Antibody Fv variants against a DUF2197 domain-containing protein from Bacillota

Target sequence: MNECCFECNKKLEGDEIAIYRRLVNRGATKYLCIDCLSKHFRCTRTLILERIEHFKEIGCTLFCK

Starting Fv sequences: VH: EVQLVESGGGLVKPGGSLRLSCAASGFTFSDQPSHWVRQTPEKRLEWVATISYDSNEKYFPDSVKGRFTISRDNAKNSLYLQMNSLRAEDTAVYYCARVNHLNLEYLETGFDVWGQGTTVTVSS VL: DIVMTQTPLSLSVTPGQPASISCKSSQRLYPRLGYIWFNWYLQKPGQSPQLLIYYASNRASGVPDRFSGSGSGTDFTLKISRVEAEDVGVYYCMQDTDYPITFGGGTKVEIK

Structure prediction before any mutation:
Amino acid sequence: MNECCFECNKKLEGDEIAIYRRLVNRGATKYLCIDCLSKHFRCTRTLILERIEHFKEIGCTLFCK
Amino acid sequence: EVQLVESGGGLVKPGGSLRLSCAASGFTFSDQPSHWVRQTPEKRLEWVATISYDSNEKYFPDSVKGRFTISRDNAKNSLYLQMNSLRAEDTAVYYCARVNHLNLEYLETGFDVWGQGTTVTVSS
Amino acid sequence: DIVMTQTPLSLSVTPGQPASISCKSSQRLYPRLGYIWFNWYLQKPGQSPQLLIYYASNRASGVPDRFSGSGSGTDFTLKISRVEAEDVGVYYCMQDTDYPITFGGGTKVEIK
């Protein structure tokens, strides 16, 4: 993947793109990595990871690609 | 039952030091950032400190920066505030507070659980 | 620092009547991730503060639907459609858009 976090330029994985689209904007074309996303939500990285796993378990199509 | 219980308040002279503790129970303390908020005798609320779940990020307002430090011991479900070089304007009830419900469907925000507070009085 | 200014400073309400509290920020609270990081709290007599509204308009768990929040930019409002005796206390607004986190000065609500 050639997508990068628009704040820190870290290379993004598919789950990072998916969780950003789920929590922020499904139509987004720019994304944050989990670290930057958690800072903006003022939550923990662990909380974001738990959401990713939850959405995968319930079959959310954003994460199944 | 979700609880936060502050302790360690007392009377101290200007320039003195005091260490506050907050004991957490009924939730997974180690998964969440933690906060100190104080309420002055005039009933104004003032945010005092924030610490990330892993202690790697700490934030303070300018009024206490350099004088206060925040720490946590996740094994003991405890949050601490070390207050040095205390001033009369630091007199307040100090609350610990948590943010974030660990709801799997949403991210929530705001200070949703507060302790009962511990009183710090700084006077001669 | 973002200064949060509440009006009125106090409010005396006949039970069952509506109430409205204003909070104005000294600068725009720009959305972060599409959310407005603005909250309302109630401190009942002798109690710690409790969260009423987060993200400007979302009711916290267990908060009755007679409470509603609205606003954006610099102007925010908390409305209570029908004030009840348990609504007595001091209401505070808070912004968490930029550090330092700041609170309004409070609005005392009493029953007359």
């Amino acid at each position: 993947m050639n997508e990068c976090c628009f704040e820190c330029n870290k290379k993004l994985e598919g789950d990072e793109i998916a969780i950003y689209r789920r929590l922020v904007n499904r139509g987004a074309t720019k994304y944050l990595c989990i670290d930057c996303l958690s800072k903006h939500f003022r939550c923990t990285r662990t909380l974001i990871l738990e959401r990713i796993e939850h959405f995968k378990e319930i079959g959310c199509t954003l994460f199944c690609k | 039952e979700v609880q936060l219980v502050e302790s360690g308040g007392g009377l101290v002279k200007p320039g003195g030091s005091l260490r506050l503790s907050c004991a957490a129970s009924g939730f997974t303390f180690s998964d969440q950032p933690s906060h100190w908020v104080r309420q002055t005798p005039e009933k104004r609320l003032e945010w005092v400190a924030t610490i990330s779940y892993d202690s790697n990020e700490k934030y303070f307002p300018d009024s206490v920066k350099g004088r206060f430090t925040i720490s946590r011991d996740n094994a003991k479900n405890s949050l601490y505030l070390q207050m040095n070089s205390l001033r009369a304007e630091d007199t307040a009830v100090y609350y610990c507070a948590r943010v974030n419900h660990l709801n799997l469907e949403y991210l929530e925000t705001g200070f949703d659980v507060w302790g009962q507070g511990t009183t710090v009085t700084v006077s001669s | 620092d973002i200064v949060m200014t509440q009006t009125p400073l106090s409010l005396s309400v006949t039970p069952g009547q509506p109430a409205s509290i204003s909070c104005k920020s000294s600068q725009r609270l720009y959305p972060r991730l599409g959310y407005i990081w603005f909250n309302w709290y109630l401190q009942k007599p002798g109690q710690s503060p409790q969260l009423l509204i987060y993200y400007a308009s979302n009711r916290a768990s267990g908060v009755p639907d007679r409470f509603s929040g609205s606003g954006s930019g610099t102007d925010f409002t908390l409305k209570i459609s029908r004030v009840e005796a348990e609504d007595v206390g001091v209401y505070y607004c808070m912004q968490d858009t930029d550090y330092p986190i700041t609170f309004g000065g409070g609005t005392k609500v009493e029953i007359k």

The site included helical residues, among them Arg22, Leu23, Val24, His40, Phe41, Leu47, Arg51 and His54, and loop residues such as Asn25, Arg42, Cys43 and Thr44. Target residues carry no prefix, while H: and L: mark the binder's heavy and light chains, each numbered sequentially. All binding outcomes were judged from computed structures, and none was measured. Each trial was built on the running best, initially the starting Fv, which had no reliably predicted position on the target.

1. L:G34Y with L:Y35H was predicted to leave binding about the same. These substitutions added an aromatic ring to CDR-L1 and made its neighbor smaller and more polar. Neither design was placed reliably enough to assign contacts, and the starting Fv remained the running best.

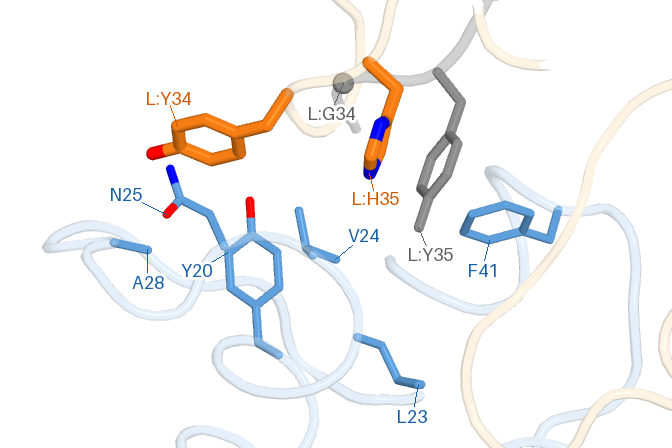
L:G34Y and L:Y35H are shown with old side chains in gray, new ones in orange, and target residues including Val24, Asn25 and Phe41 in blue. These views use one predicted model apiece and draw its polar contacts as dashes; the text follows the consensus of the predictions, so the two can differ.

2. L:L33K was predicted to weaken binding and was dropped. It put a positive charge in place of a hydrophobic CDR-L1 side chain. The binding geometry remained uncertain, so no particular contact explained the decline.

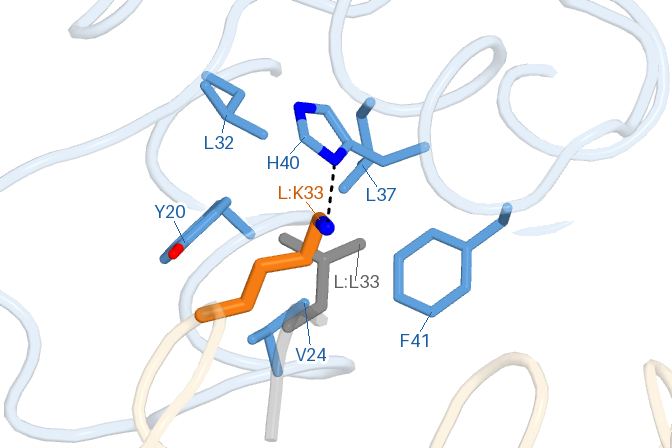
L:L33K is shown with target residues including Val24, His40 and Phe41.

3. L:G34Y with L:N58R was predicted to strengthen binding, and this variant became the running best. A defined complex emerged, with L:Tyr34 lying against Val24 and Asn25 and hydrogen bonding to Asn25. L:Arg58, in CDR-L2, made no consistent contact. The tyrosine offered surface that glycine lacks, but it had brought no gain in trial 1 and could not take sole credit.

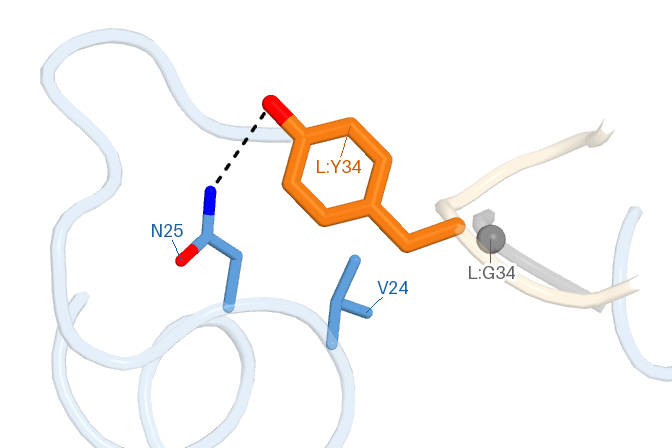
L:G34Y is shown with Val24 and Asn25.

4. Together, H:Y53F, H:L107Y, L:R32K and L:Y35F were predicted to be severely damaging. In the running best, H:Tyr53 touched Thr44, H:Leu107 nestled against Leu23, Phe41 and Ile48, and L:Arg32 and L:Tyr35 hydrogen bonded to His40 and the Leu23 backbone, respectively. The variant lost its defined placement and was discarded. Crowding by H:Tyr107 or lost hydrogen bonds may have contributed.

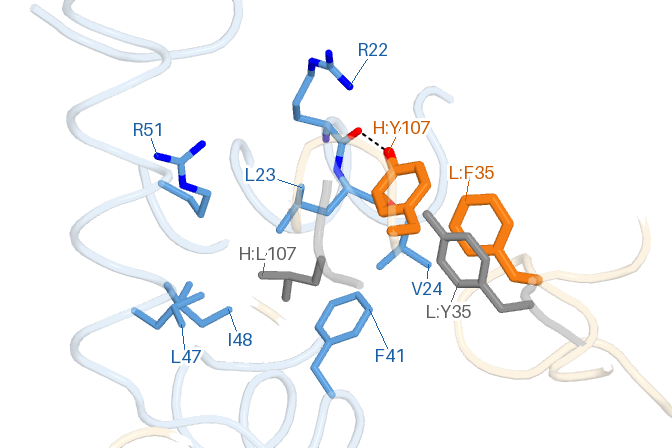
H:L107Y and L:Y35F appear with target residues including Leu23, Phe41 and Ile48.

5. The variant with H:E105G and L:Y34F was expected to be a much weaker binder. Glycine removed the CDR-H3 carboxylate that had paired with Arg22 and hydrogen bonded to His54, while phenylalanine removed the hydroxyl of the tyrosine beside Asn25. No dependable complex remained. The loss of these polar groups was a plausible cause, and neither substitution was kept.

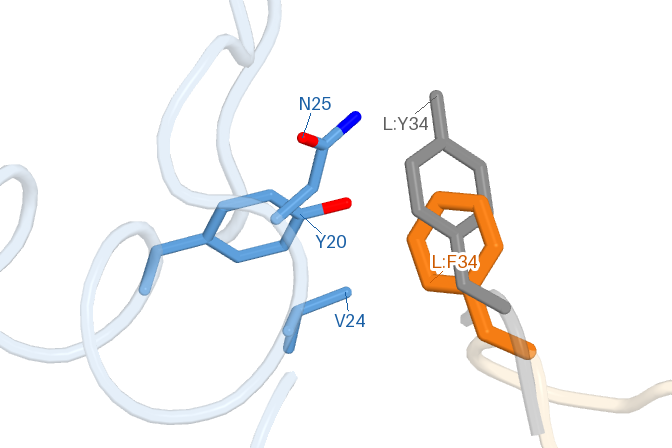
L:Y34F is shown with Tyr20, Val24 and Asn25.

6. H:H35Q, H:H101F, H:L107W and L:W37Y were predicted to destabilize the complex and were set aside. Previously, H:His35 had grazed Arg42, H:His101 had rested on Cys43 and Leu47, and both H:Leu107 and L:Trp37 had met Phe41. Reshaping these side chains together may have spoiled the fit, but the new contacts could not be established.

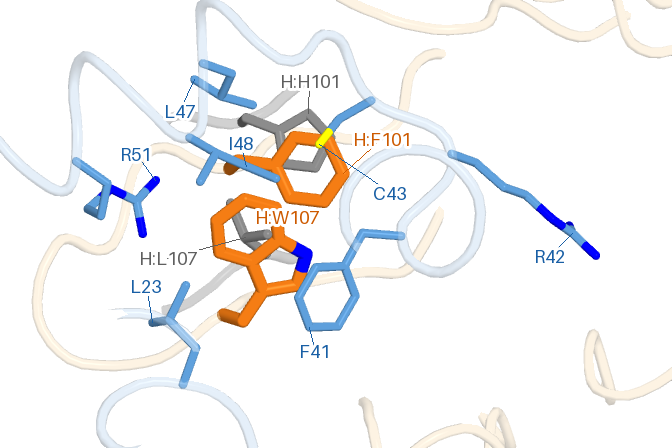
H:L107W and H:H101F appear with target residues including Leu23, Phe41, Cys43 and Leu47.

7. L:D96N alone was predicted to weaken binding. The CDR-L3 aspartate had formed a salt bridge with Arg42, and the variant had no settled orientation. Because asparagine preserves the approximate shape while removing the charge, the comparison suggested that the charge mattered. The aspartate stayed.

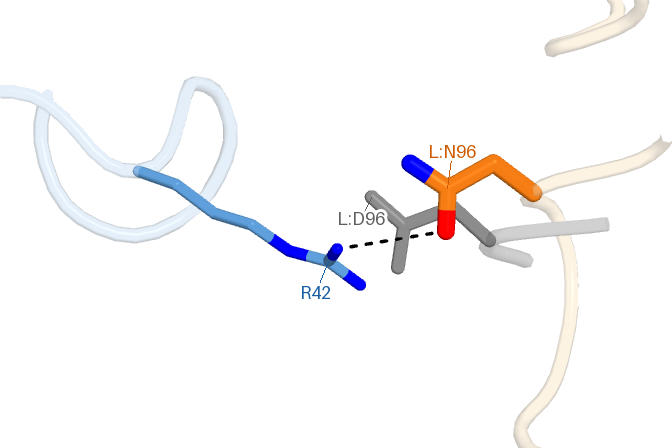
L:D96N is shown with Arg42.

8. The combination of H:Q32G, H:Y106D, L:Y35H and L:Y55F was predicted to be advantageous and was carried forward. H:Asp106 hydrogen bonded through its backbone to Arg51, which the tyrosine had only brushed. L:His35 traded the tyrosine's contacts with Leu23 and Phe41 for packing against Val24 and a hydrogen bond to its backbone, while L:Phe55 engaged Phe41 more fully. H:Gly32 remained peripheral, but neighboring H:Asp31 gained a backbone-to-backbone hydrogen bond with Thr44, perhaps helped by glycine's flexibility. L:Tyr34 lost its hydrogen bond to Asn25. No single substitution could be credited.

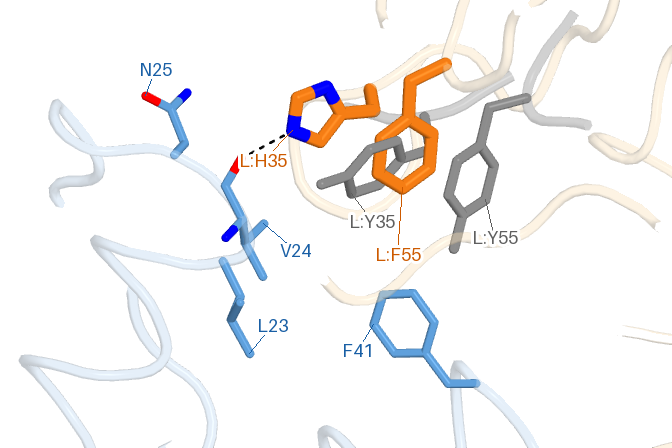
L:Y35H and L:Y55F are shown with Leu23, Val24, Asn25 and Phe41.

9. H:D112T was predicted to strengthen binding greatly and gave the next running best. Neither residue at this CDR-H3 position made a lasting target contact. Elsewhere, H:Asp106 exchanged its backbone hydrogen bond to Arg51 for a salt bridge with Arg22, and L:Leu33 reached Val24, although some packing on Leu47 and His54 was lost. The benefit was presumably indirect, perhaps through a change in the loop's preferred shape.

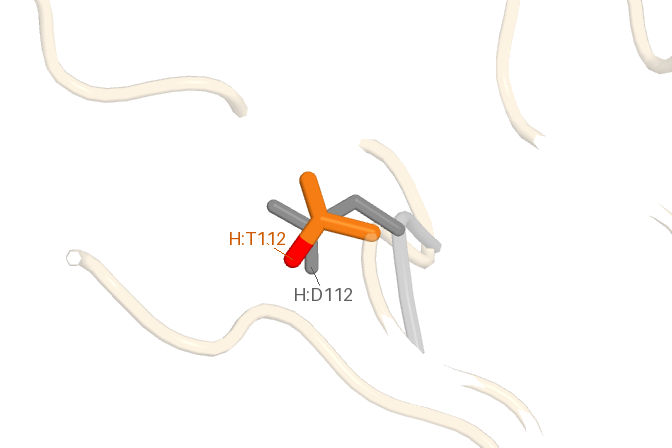
H:D112T is shown with no target residue near enough to draw.

10. H:G32A with H:Y53K was predicted to destabilize the complex sharply, so the pair was dropped. Alanine still skimmed Arg42, and the CDR-H2 lysine still lay against Cys43 and Thr44, but H:Asp31 lost its hydrogen bond to Thr44. Alanine may have restricted CDR-H1, or lysine may have been a poor match for an arginine-bearing surface.

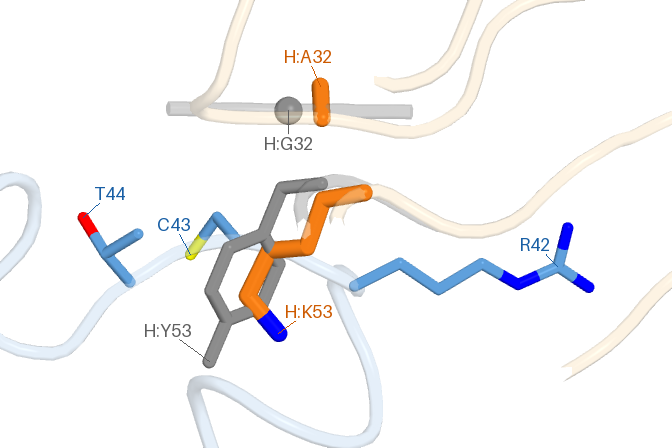
H:Y53K and H:G32A are shown with Arg42, Cys43 and Thr44.

11. With H:D31P, H:D106G, H:L107W and L:L33I, the Fv was expected to be a far weaker binder. Proline preserved the Thr44 hydrogen bond, and isoleucine kept leucine's contacts with Val24, His40 and Phe41. However, H:Gly106 could not form the salt bridge to Arg22, and H:Trp107 lost contact with Leu47. These CDR-H3 changes seemed the likelier causes, and the whole set was rejected.

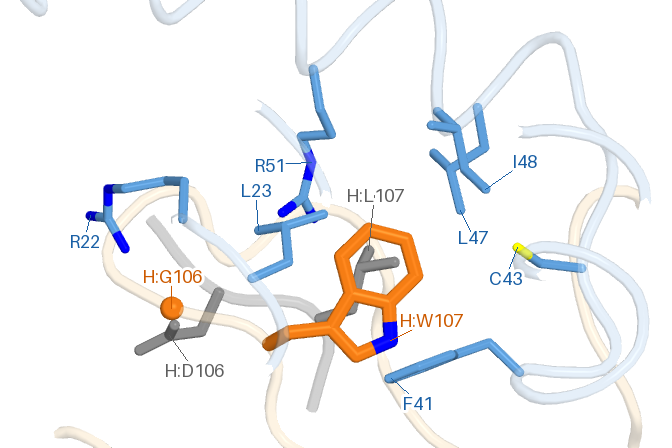
H:L107W and H:D106G appear with target residues including Arg22, Leu23, Phe41 and Leu47.

12. H:H101S, H:N103D, L:L33Y and L:R58V were predicted to be damaging and were not retained. Both heavy-chain positions kept their backbone hydrogen bonds to Arg51, and L:Val58 gave up only marginal contacts. L:Tyr33 left Val24 and Phe41 for Phe6, Glu7 and Leu32, hydrogen bonding to Glu7, while L:His35 picked up His40 and Phe41. This mixture of gains and losses did not clearly explain the outcome.

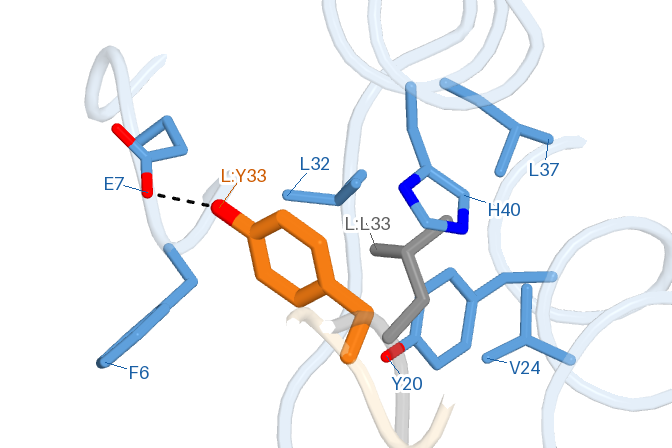
L:L33Y appears with target residues including Phe6, Glu7, Leu32 and His40.

13. Combining H:G32I, H:Y53V, H:D106E and L:R32Y was predicted to weaken binding substantially. Glutamate maintained the Arg22 salt bridge, and L:Tyr32 added a hydrogen bond to His40. The smaller H:Val53 no longer reached Cys43, however, and the bond between H:Asp31 and Thr44 disappeared. As in trial 10, a poorer fit along this target loop was a possible cause. The running best stood.

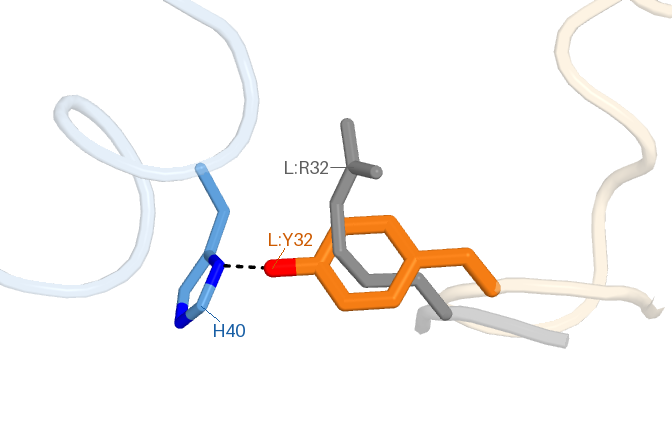
L:R32Y is shown with His40.

14. H:H101M with H:E105S was predicted to be highly damaging and was discarded. Serine retained the backbone hydrogen bond to Arg22 but lost glutamate's salt bridge and its hydrogen bond to His54. Methionine touched Cys43 as well as Leu47, but the backbone bonds from H:101 and H:103 to Arg51 were gone. Either substitution could have driven the decline.

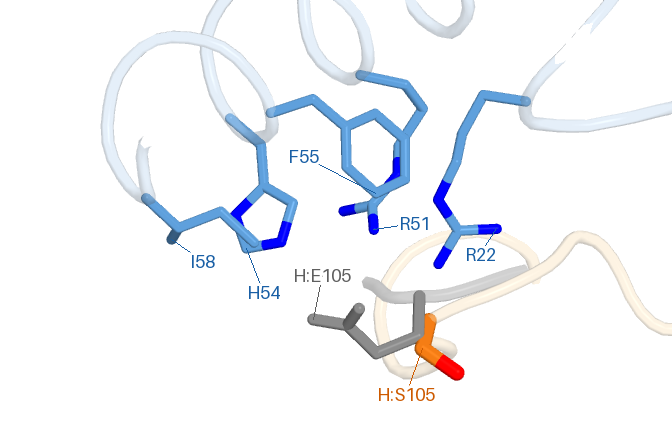
H:E105S appears with target residues including Arg22, Arg51 and His54.

15. H:H101M by itself was also predicted to destabilize the complex greatly. Methionine kept the Leu47 contact and the backbone bond to Arg51 and added Cys43, while L:Leu33 lost Val24. These contacts did little to explain so large an effect. Histidine was retained, and the result meant that trial 14 could not establish the separate cost of H:E105S.

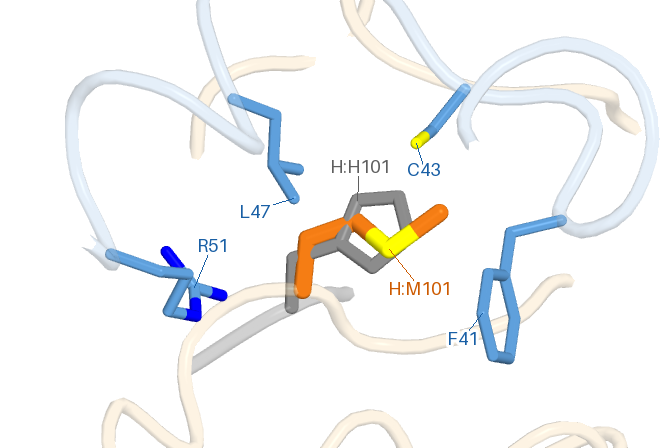
H:H101M is shown with Phe41, Cys43, Leu47 and Arg51.

16. L:L33F with L:Y34G was predicted to be tolerated, with little change in binding, and the running best was kept. Glycine gave up the tyrosine's packing against Tyr20, Asn25 and Ala28. L:Phe33 stayed on His40 but moved from Val24 and Phe41 to Phe6, Glu7 and Leu32, while L:His35 exchanged its Val24 hydrogen bond for contacts with His40 and Phe41. The new interactions may have offset the losses.

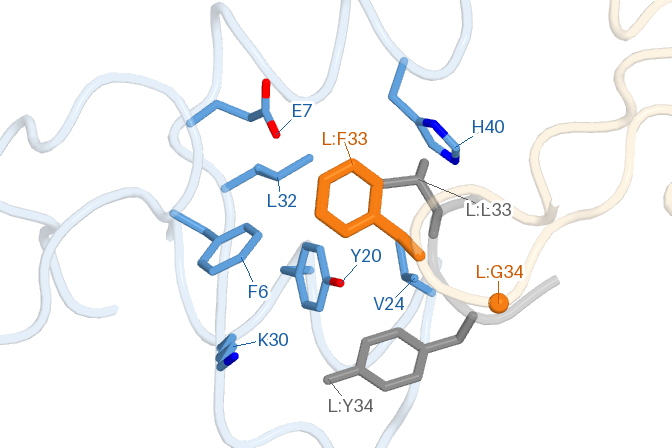
L:L33F and L:Y34G appear with target residues including Phe6, Glu7, Tyr20 and His40.

17. The Fv carrying H:Y53Q, H:L104G, H:D106G and H:L107M was expected to be a much weaker binder and was set aside. Glutamine hydrogen bonded to the Cys43 backbone, and methionine still covered Leu23 and Phe41. The glycines, however, removed packing against His54 and a salt bridge to Arg22, and neighboring residues lost hydrogen bonds to Arg51 and His54. Although H:Gly104 bonded to Arg51, CDR-H3 may have become too flexible.

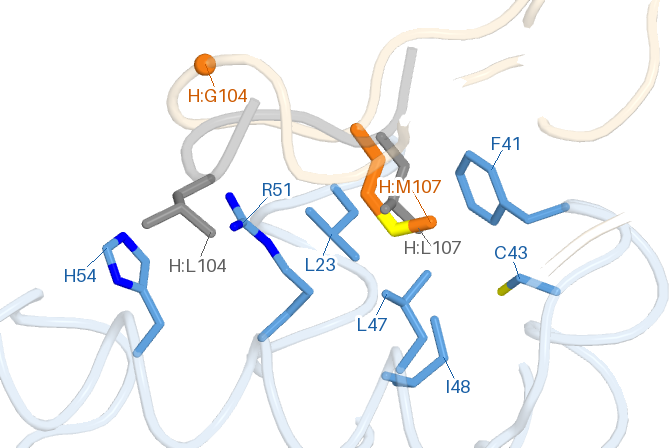
H:L107M and H:L104G appear with target residues including Leu23, Phe41, Arg51 and His54.

18. H:N100Y, H:L102E, H:D106V and L:L33F were predicted to weaken binding severely, and none was adopted. Positions H:100 and H:102 had no persistent target contact before or after, while L:Phe33 swapped Val24 for Leu32. H:Val106 made a backbone hydrogen bond to Arg51 in place of the Arg22 salt bridge, and H:Glu105 lost its backbone bond to Arg22. Reduced engagement of that arginine was one plausible explanation.

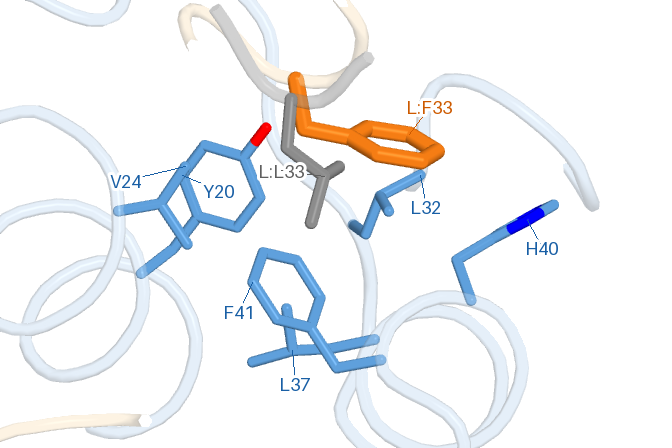
L:L33F appears with target residues including Val24, Leu32, His40 and Phe41.

The overall best was the variant from trial 9, which carried H:Q32G, H:Y106D, H:D112T, L:G34Y, L:Y35H, L:Y55F and L:N58R. It had a confidently modelled interface and was expected to be a far stronger binder than the starting Fv.

Its sequences were: VH: EVQLVESGGGLVKPGGSLRLSCAASGFTFSDGPSHWVRQTPEKRLEWVATISYDSNEKYFPDSVKGRFTISRDNAKNSLYLQMNSLRAEDTAVYYCARVNHLNLEDLETGFTVWGQGTTVTVSS VL: DIVMTQTPLSLSVTPGQPASISCKSSQRLYPRLYHIWFNWYLQKPGQSPQLLIYFASRRASGVPDRFSGSGSGTDFTLKISRVEAEDVGVYYCMQDTDYPITFGGGTKVEIK

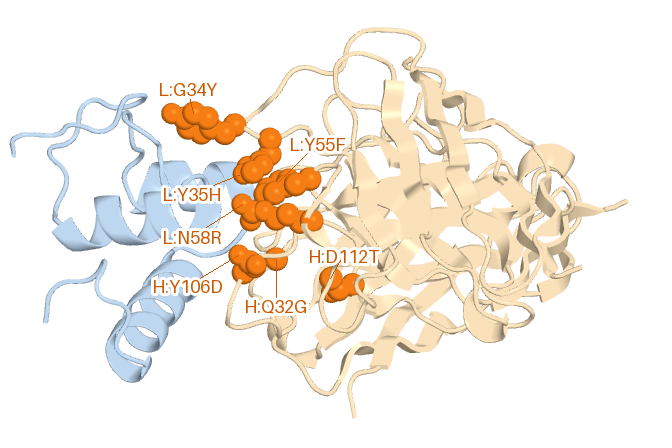
The whole complex is shown with the target in pale blue, the binder in pale orange, and side chains that differ from the start as orange spheres.

The predictions favored a binder that met the target's arginines with acidic side chains and covered the hydrophobic patch around Leu23 and Phe41. CDR-H3 carried much of this interface. H:Glu105 and H:Asp106 paired with Arg22, the backbones of H:His101 and H:Asn103 bonded to Arg51, H:Leu104 rested on His54, and H:Leu107 lay across Leu23, Phe41 and Leu47. The light chain added L:Asp96 opposite Arg42, with hydrophobic L:Leu33 and L:Trp37 against Phe41. Single substitutions gave the clearest support, favoring a negative charge at L:96, histidine over methionine at H:101, leucine over lysine at L:33, and threonine over aspartate at the noncontacting H:112.

Less directly, the combined substitutions favored keeping both CDR-H3 acids facing Arg22, leucine rather than a bulky aromatic at H:107, and glycine at H:32 together with tyrosine at H:53 beside the Arg42 to Thr44 loop. Positions L:33 and L:34 allowed some joint repacking. The changes to avoid, by these predictions, were removing the arginines' acidic partners, replacing contacting CDR-H3 side chains with glycine, and putting lysine where a hydrophobic or aromatic residue met the target.